# A minibinder against the sheet and loops of ribosomal protein uS11

A tryptophan on an exposed strand was the landmark of this site, with a tyrosine farther across the sheet and a loop bearing adjacent asparagines to one side. The target was small ribosomal subunit protein uS11 from Verrucomicrobiota incertae sedis, and the binder was a 78-residue helical miniprotein. All structures and binding changes here are a model's predictions, not observations.

Target sequence: MVKGKRVERGFCYITLSFNNTIVSFTDLSGNVISWSSSGKCGFRGSKKCTSYAAQLVVKDASKKALSLGLKNVDIRISGPGSGRDSAIKSVYLEGINIISIRDVTGVPFGGCRPKKQRRV

Starting binder: DEYRELQEMLDRLIDMAANGEEVPEEDLREAVRRYKRMMKKVAGRRDYRVILTAQIRALAENLNPKNREIFERLLRQQ

Here is the predicted structure of the unmutated complex.
């Protein structure tokens, strides 16, 4: 379906956790065009979500995205902060223009944040 | 905190699989059940759909071939 597709603008989803780094490039509809993870890059055990792992995962994921013509992304980043800066810098270093950055670590449903008493 | 608990479960299972540890089939079944339930809850929320799907793909990629086939079959089921 998406074979031969050119994608010049899309999203870059960076998911960081204690054990894994996952990077996904998508089109504007959220269809994944390329992805990589620390496990896919061969990181095991103690090499978790490090700055170096984040750099390598971004580089690996961006290869196919760049071949499809990706030029501009909106970054959506989730998870702990230490590898976040490294991942964002790596997107820039791959020659991809960053349009915006949004933290999407929060819960997905509308009533999930602590509510103030309605009768305040 | 169902979303966070699912993310933590998937993170743990991905790490197990990446380290060559056997992931019990029951854990795969539970992960799929929670994933499908959460995907219904986040319908229309692109960011969370993509994040969860990415974690599912990462798990599948790291599973041994037998467990990957089981996992992918579970994903196709209703």
């Amino acid at each position: 379906m998406v074979k031969g597709k050119r994608v010049e603008r899309g999203f870059c989803y960076i998911t960081l956790s204690f054990n894994n780094t996952i990077v996904s490039f998508t089109d504007l509809s959220g269809n994944v065009i390329s992805w990589s993870s620390s496990g896919k890059c061969g990181f095991r055990g103690s090499k978790k979500c490090t700055s170096y792992a984040a750099q390598l995962v971004v580089k690996d994921a961006s290869k196919k995205a760049l071949s499809l013509g990706l030029k501009n992304v909106d970054i959506r980043i989730s998870g702990p902060g230490s590898g976040r800066d490294s991942a964002i810098k790596s997107v820039y270093l791959e020659g991809i223009n960053i349009i915006s950055i949004r933290d999407v670590t929060g819960v997905p449903f509308g009533g999930c944040r602590p509510k103030k008493q309605r009768r305040v | 905190d169902e979303y966070r608990e699912l993310q933590e479960m998937l993170d743990r299972l991905i790490d197990m699989a990446a380290n060559g540890e056997e992931v019990p089939e029951e854990d795969l079944r539970e992960a799929v059940r929670r994933y499908k339930r959460m995907m219904k809850k986040v319908a229309g929320r692109r960011d969370y759909r993509v994040i969860l799907t990415a974690q599912i793909r990462a798990l599948a990629e790291n599973l041994n071939p037998k467990n990957r086939e089981i996992f992918e079959r579970l994903l196709r089921q209703q």

The binder's helix 3 lay across the sheet, from the target's Tyr13 to its Trp35, while helix 1 met the loop holding the target's Ser17, Asn19 and Asn20. At each step, a script changed the best design so far, the template, and the changes were carried forward only if the variant beat it. All changes were to the binder.

## Helix 1 and the asparagine loop

Step 1, aspartate 15 to asparagine, asparagine 19 to serine and alanine 58 to arginine, versus the template: a large predicted advantage to the template. The variant had no reliable pose. The binder's Asp15 had rested on the target's Asn19, and Ala58 on the target's Ile22 and Trp35. A long, charged arginine may have fitted that greasy patch poorly, though the changes could not be separated.

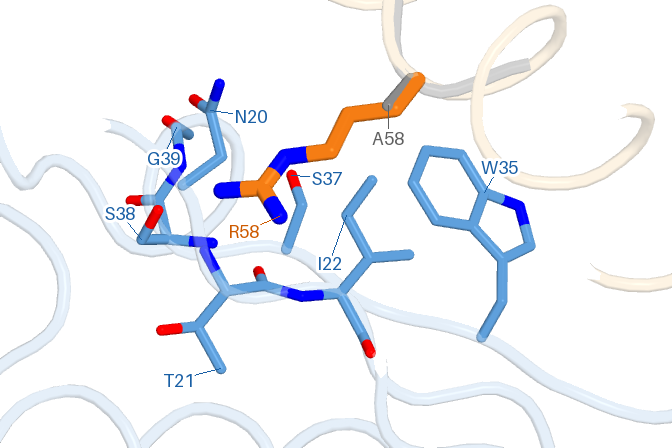
Alanine 58 to arginine, laid onto the template's pose near the target's Ile22, Trp35 and Ser37, with the old side chain gray, the new one orange and target residues blue. Here and below, any dashes link polar atoms that lie close in one sampled model; a bond that most other predictions lack is treated as absent in the text.

In step 2, the form with aspartate 11 to threonine, asparagine 19 to threonine and alanine 54 to proline was predicted to perform far worse than the template. Again, no dependable pose emerged. Asp11 had hydrogen-bonded to the target's Ser17, Asn19 and Asn20, a network that a shorter, neutral threonine probably could not reproduce. Proline, lacking a backbone NH, may also have distorted helix 3.

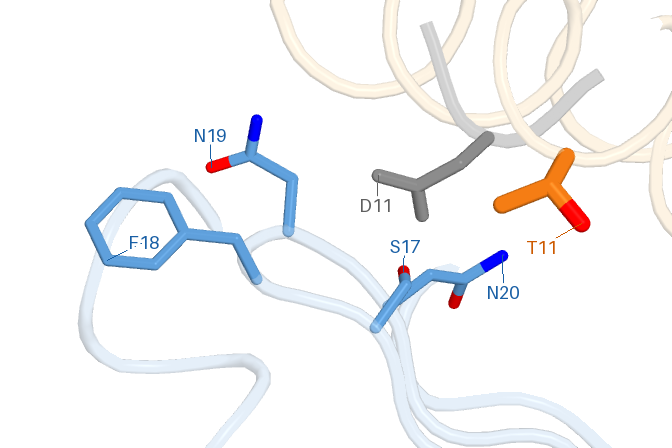
Aspartate 11 to threonine beside the target's Ser17, Asn19 and Asn20.

The step 3 variant, aspartate 11 to asparagine, valine 50 to proline and asparagine 62 to histidine, was a drop, with much weaker predicted binding. Its placement was uncertain. Asparagine keeps aspartate's shape but swaps an accepting oxygen for a donor, which may not have suited the loop. The proline was equally suspect, since it replaced a helix 3 valine seated on the target's Tyr13 and Gly30.

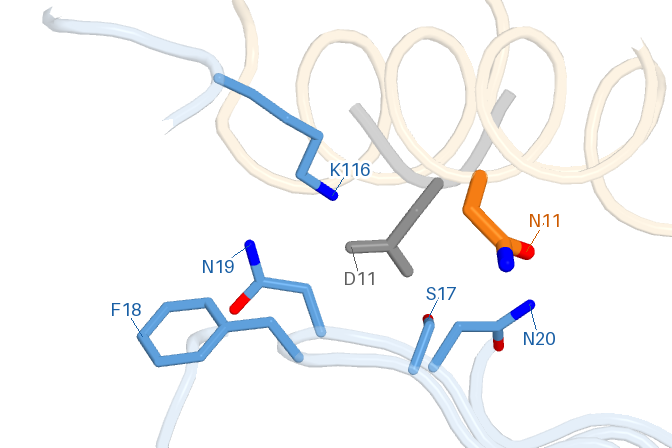
Aspartate 11 to asparagine among the target's Ser17, Phe18, Asn19 and Asn20.

## Helix 3 on the sheet

With isoleucine 51 to glutamate and glutamate 61 to alanine in step 4, the modelled association seemed to deteriorate sharply. Ile51 had only grazed the sheet. Glu51 hydrogen-bonded to the target's Ser78, and Ala61 still touched the target's Trp35, but the pose shifted and the binder's Asp47 lost its salt bridge to the target's Arg76. A new carboxylate near the partly nonpolar sheet plausibly cost more than its hydrogen bond repaid.

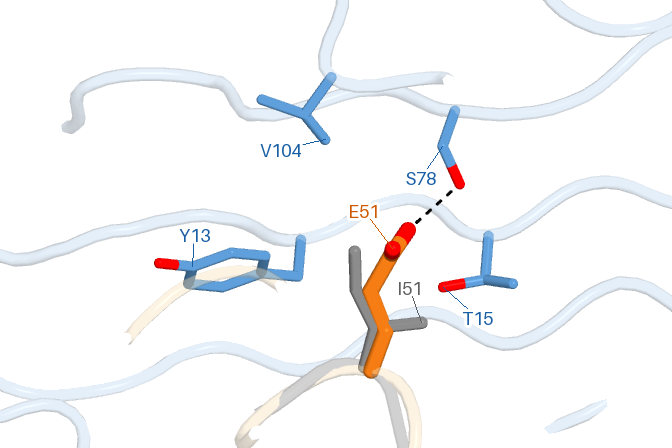
Isoleucine 51 to glutamate near the target's Tyr13, Thr15, Ser78 and Val104.

The step 5 variant, methionine 38 to threonine and arginine 46 to glutamine, behaved as a compromised binder in the prediction. Neither residue at position 38 made steady contact. Arg46 had lain on the target's Phe11 and Gly30 and hydrogen-bonded to Tyr13. Gln46 kept the Gly30 and Tyr13 contacts and removed a positive charge near the target's Arg76, but it missed Phe11. Arginine's reach may have been worth the repulsion.

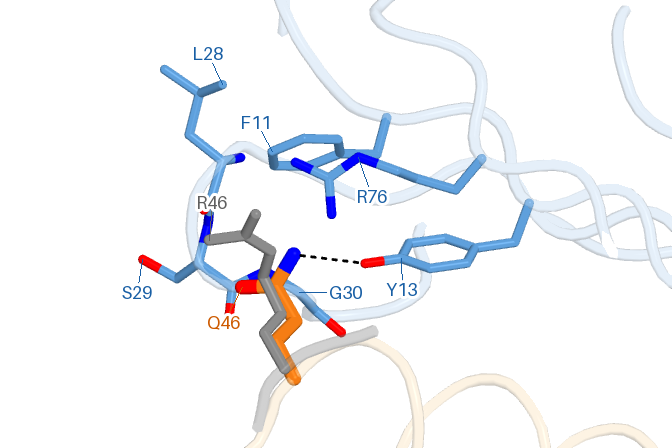
Arginine 46 to glutamine beside the target's Phe11, Tyr13, Gly30 and Arg76.

Step 6 set arginine 46 to methionine, aspartate 47 to alanine and alanine 58 to methionine against the template, and the computed advantage went heavily to the template. The model could not place the variant with confidence. Asp47 had hydrogen-bonded to the target's Tyr13, paired with Arg76 and packed against Val104. Alanine can make neither polar interaction, and methionine could not replace Arg46's hydrogen bond, so this end of helix 3 probably lost its anchor.

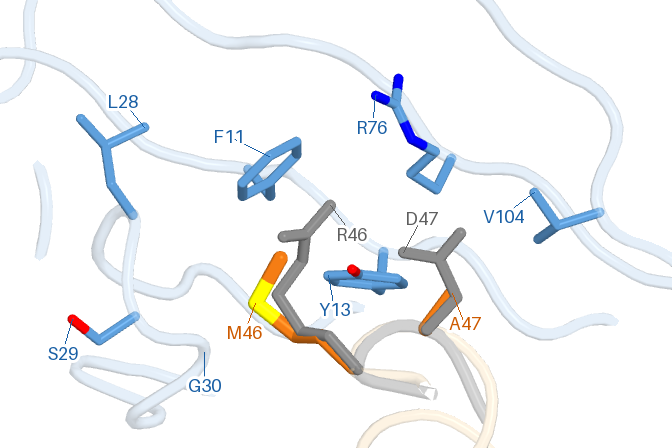
Arginine 46 to methionine and aspartate 47 to alanine near the target's Phe11, Tyr13, Arg76 and Val104.

## The margins and the tryptophan patch

In step 7, the form with aspartate 15 to serine, valine 42 to tryptophan and glutamine 55 to isoleucine performed far worse than the template in the model. Trp42 reached the target's Phe109, and Ile55 settled on its Thr15 and Ile22. However, Ser15 only brushed the target's Asn19, and the binder's Asp11 and Tyr48 lost backbone hydrogen bonds involving the target's Asn20 and Gly106, respectively. The added packing apparently did not compensate.

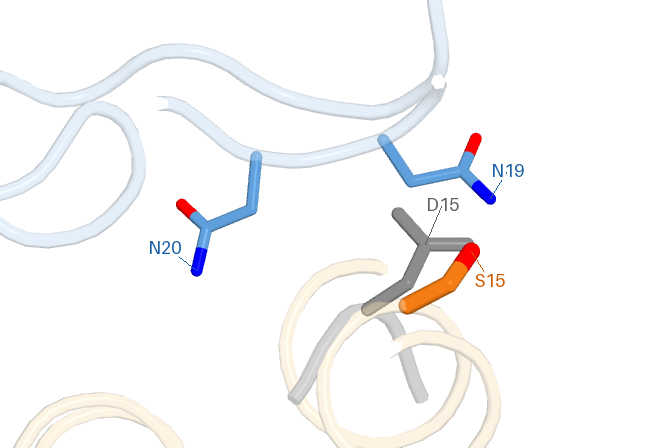
Aspartate 15 to serine next to the target's Asn19 and Asn20.

The step 8 variant, arginine 49 to glutamine and isoleucine 51 to valine, was a drop, predicted to bind worse. Both shorter side chains gave up faint contacts, position 49 with the target's Ser29 and position 51 with its Ser78 and Val104. The binder's Arg46 also lost hold of the target's Phe11 and Tyr13, suggesting that these marginal residues helped seat a neighbor.

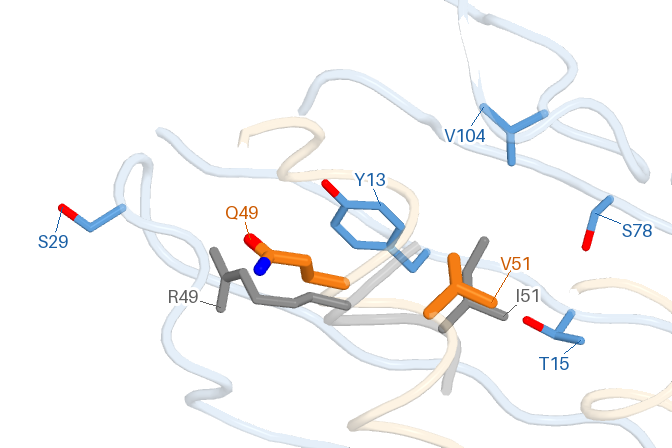
Isoleucine 51 to valine and arginine 49 to glutamine near the target's Tyr13, Thr15 and Ser29.

With alanine 18 to aspartate, alanine 58 to valine and alanine 60 to arginine in step 9, the predicted association seemed to improve, and this variant became the template. Ala18 had hardly reached the target, whereas Asp18 formed a salt bridge with the target's Lys48. Val58 kept the packing on the target's Ile22 and Trp35 and extended it to Ser37. Arg60 made no steady contact. The charge pair and the fuller packing were both plausible contributors, but neither was tested alone.

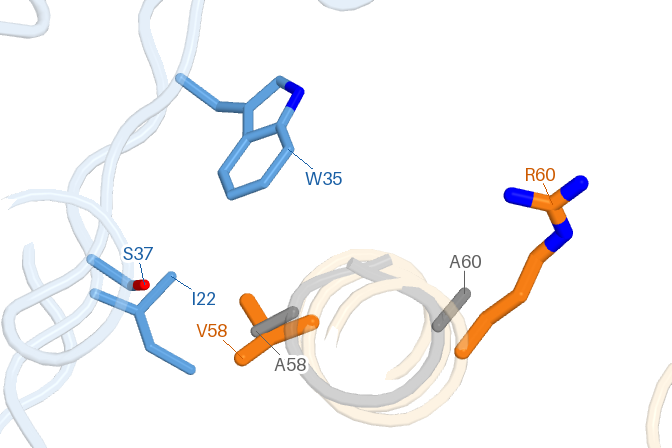
Alanine 58 to valine and alanine 60 to arginine, with the target's Ile22, Trp35 and Ser37.

The step 10 variant, aspartate 18 to proline, arginine 57 to alanine and glutamate 61 to lysine, behaved as a severely compromised binder in the model. No trustworthy pose was found. Proline removed the partner for the target's Lys48 and may have strained helix 1. Alanine was probably too small to cover the target's Val32 and Trp35 as Arg57 had, and Lys61 reversed a charge beside Trp35.

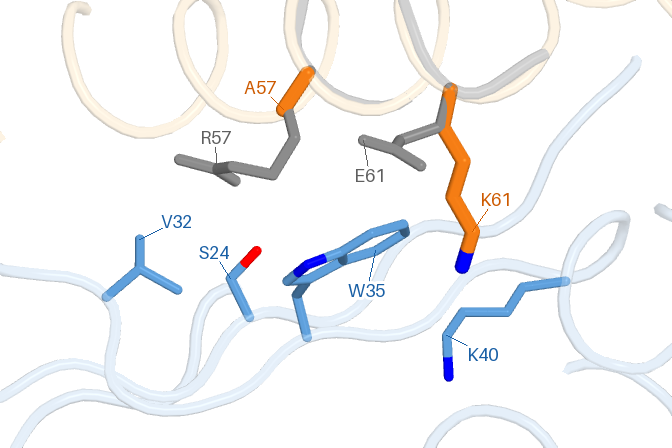
Arginine 57 to alanine and glutamate 61 to lysine, laid onto the template's pose near the target's Val32, Trp35 and Lys40.

## From the target's Tyr13 across to Trp35

Step 11, arginine 4 to tyrosine and aspartate 47 to leucine, versus the template: a wide predicted margin for the template. Tyr4 found new contacts with the target's Gly106 and Val107. Leu47 still packed on the target's Tyr13 and Val104, but the hydrogen bond and the Arg76 salt bridge were gone. The binder's Asp11 also lost part of its grip on the loop. Filling the space at position 47 seemed a poor substitute for supplying its charge.

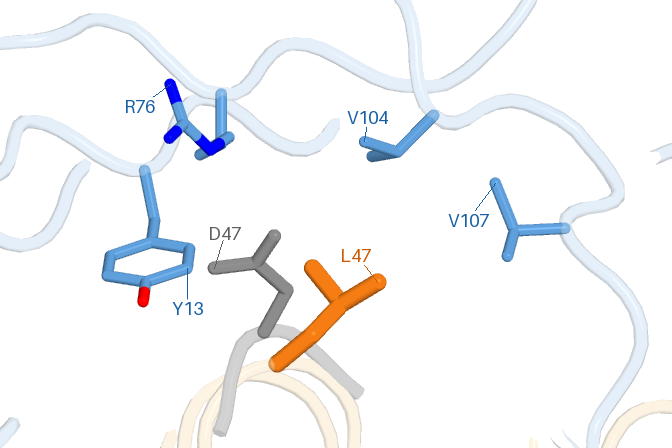
Aspartate 47 to leucine among the target's Tyr13, Arg76 and Val104.

In step 12, the form with arginine 46 to isoleucine and aspartate 47 to valine was expected to perform worse than the template. Ile46 kept the target's Gly30 but lost Phe11, and Val47, like leucine, kept nonpolar packing without the polar bonds. The contacts did not clearly explain why this setback was smaller than the previous one.

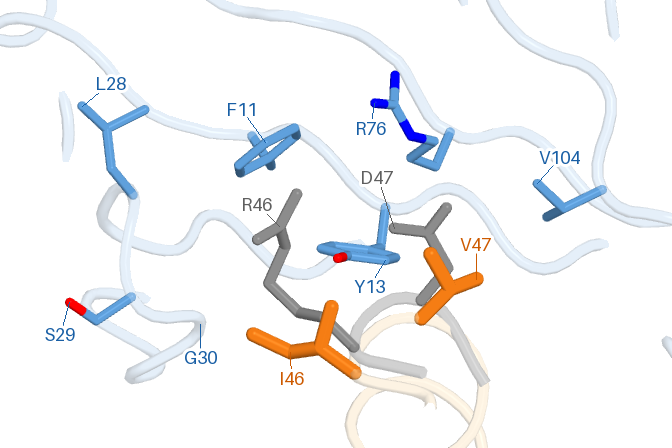
Arginine 46 to isoleucine and aspartate 47 to valine near the target's Phe11, Tyr13, Gly30 and Arg76.

The step 13 variant, arginine 4 to phenylalanine, valine 50 to leucine and valine 58 to leucine, was a drop, with weaker computed binding. Phe4 made no lasting contact, and both leucines touched the same target residues as the valines had. Meanwhile, the binder's Arg46 came off the target's Gly30, and Ile51 came off its Tyr13. The extra bulk may have nudged helix 3 out of its seat.

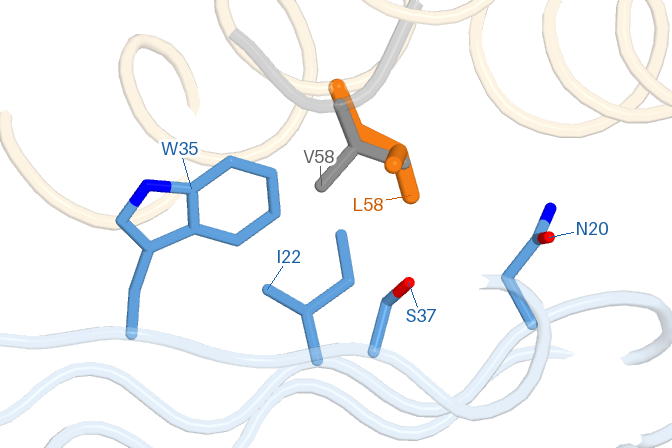
Valine 58 to leucine beside the target's Ile22, Trp35 and Ser37.

With aspartate 11 to threonine and aspartate 47 to isoleucine in step 14, the modelled association seemed to deteriorate drastically. No convincing pose remained. The changes removed the carboxylates facing the target's asparagine loop and its Tyr13 and Arg76, which fitted the idea that these held the binder in register.

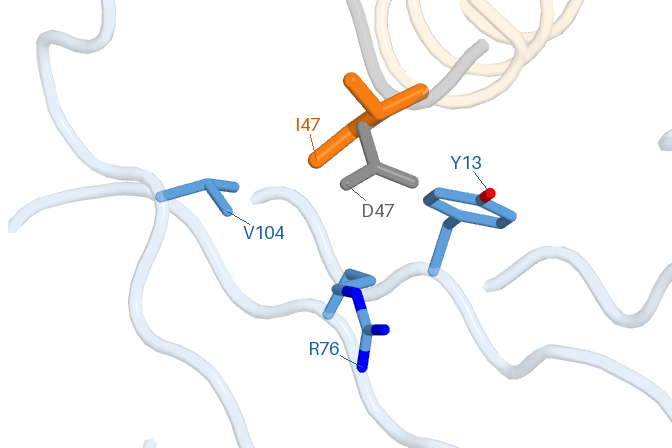
Aspartate 47 to isoleucine near the target's Tyr13, Arg76 and Val104.

The step 15 variant, arginine 46 to lysine, tyrosine 48 to alanine and glutamate 61 to isoleucine, was predicted to behave as a compromised binder. Lys46 retained the target's Phe11 and Gly30, Ala48 touched Pro108 where Tyr48 had skimmed Val104 and Gly106, and Ile61 stayed on Trp35. The binder's Asp11 and Ile51 lost some packing, but the contacts offered no clear cause.

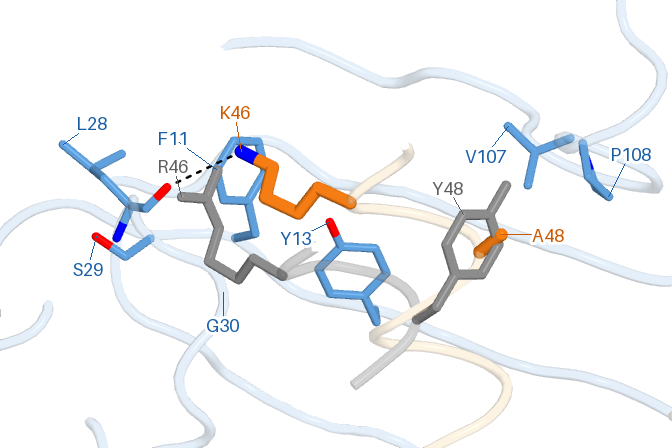
Arginine 46 to lysine and tyrosine 48 to alanine, with the target's Phe11, Gly30, Val107 and Pro108.

Step 16, arginine 57 to isoleucine and asparagine 62 to glutamine, versus the template: predicted advantage to the variant, which became the template. Ile57 covered the target's Val32 and Trp35 as arginine had, but with a wholly nonpolar side chain that probably suited them better. Asn62 had made no steady contact, while the longer Gln62 reached the target's Lys40. Either change could have driven the gain, which came despite some lost Asp11 contacts.

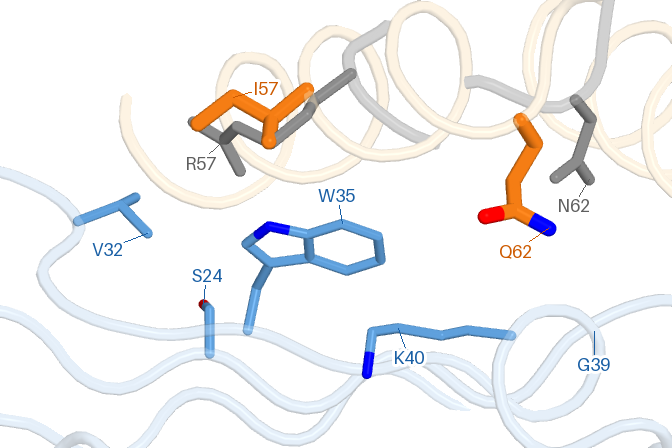
Arginine 57 to isoleucine and asparagine 62 to glutamine near the target's Val32, Trp35 and Lys40.

## The interface as a whole

The best design carried Asp18, Val58 and Arg60 from step 9, plus Ile57 and Gln62 from step 16. It was predicted to bind far better than the start, with a confidently modelled interface.

Final binder: DEYRELQEMLDRLIDMADNGEEVPEEDLREAVRRYKRMMKKVAGRRDYRVILTAQIIVLREQLNPKNREIFERLLRQQ

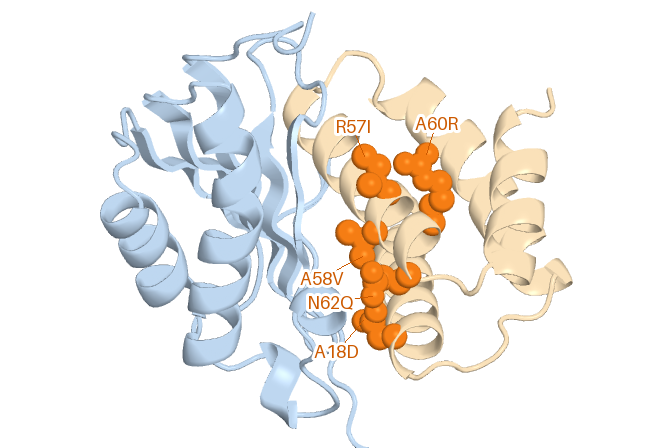
The final complex, with the target pale blue, the binder pale orange and the side chains that differ from the start as orange spheres.

Since changes always came in groups, the preferences at single positions remained inferences. The predictions favored two aspartate anchors on the binder: Asp11 for the target's Ser17, Asn19 and Asn20, and Asp47 for its Tyr13 and Arg76. They also favored a long Arg46 reaching the target's Phe11, and acidic residues at positions 15 and 18, both of which paired with the target's Lys48 in the final model.

On the sheet, the favored side chains were compact and branched: valine at 50 on the target's Tyr13, isoleucine at 51 nearby, and isoleucine at 57 with valine at 58 around the target's Trp35. Glu61 and Gln62 completed that edge. The predictions argued against replacing either anchor with a neutral residue, putting proline in the contacting helices, adding a charge at 51, or going larger than valine at 50 or 58.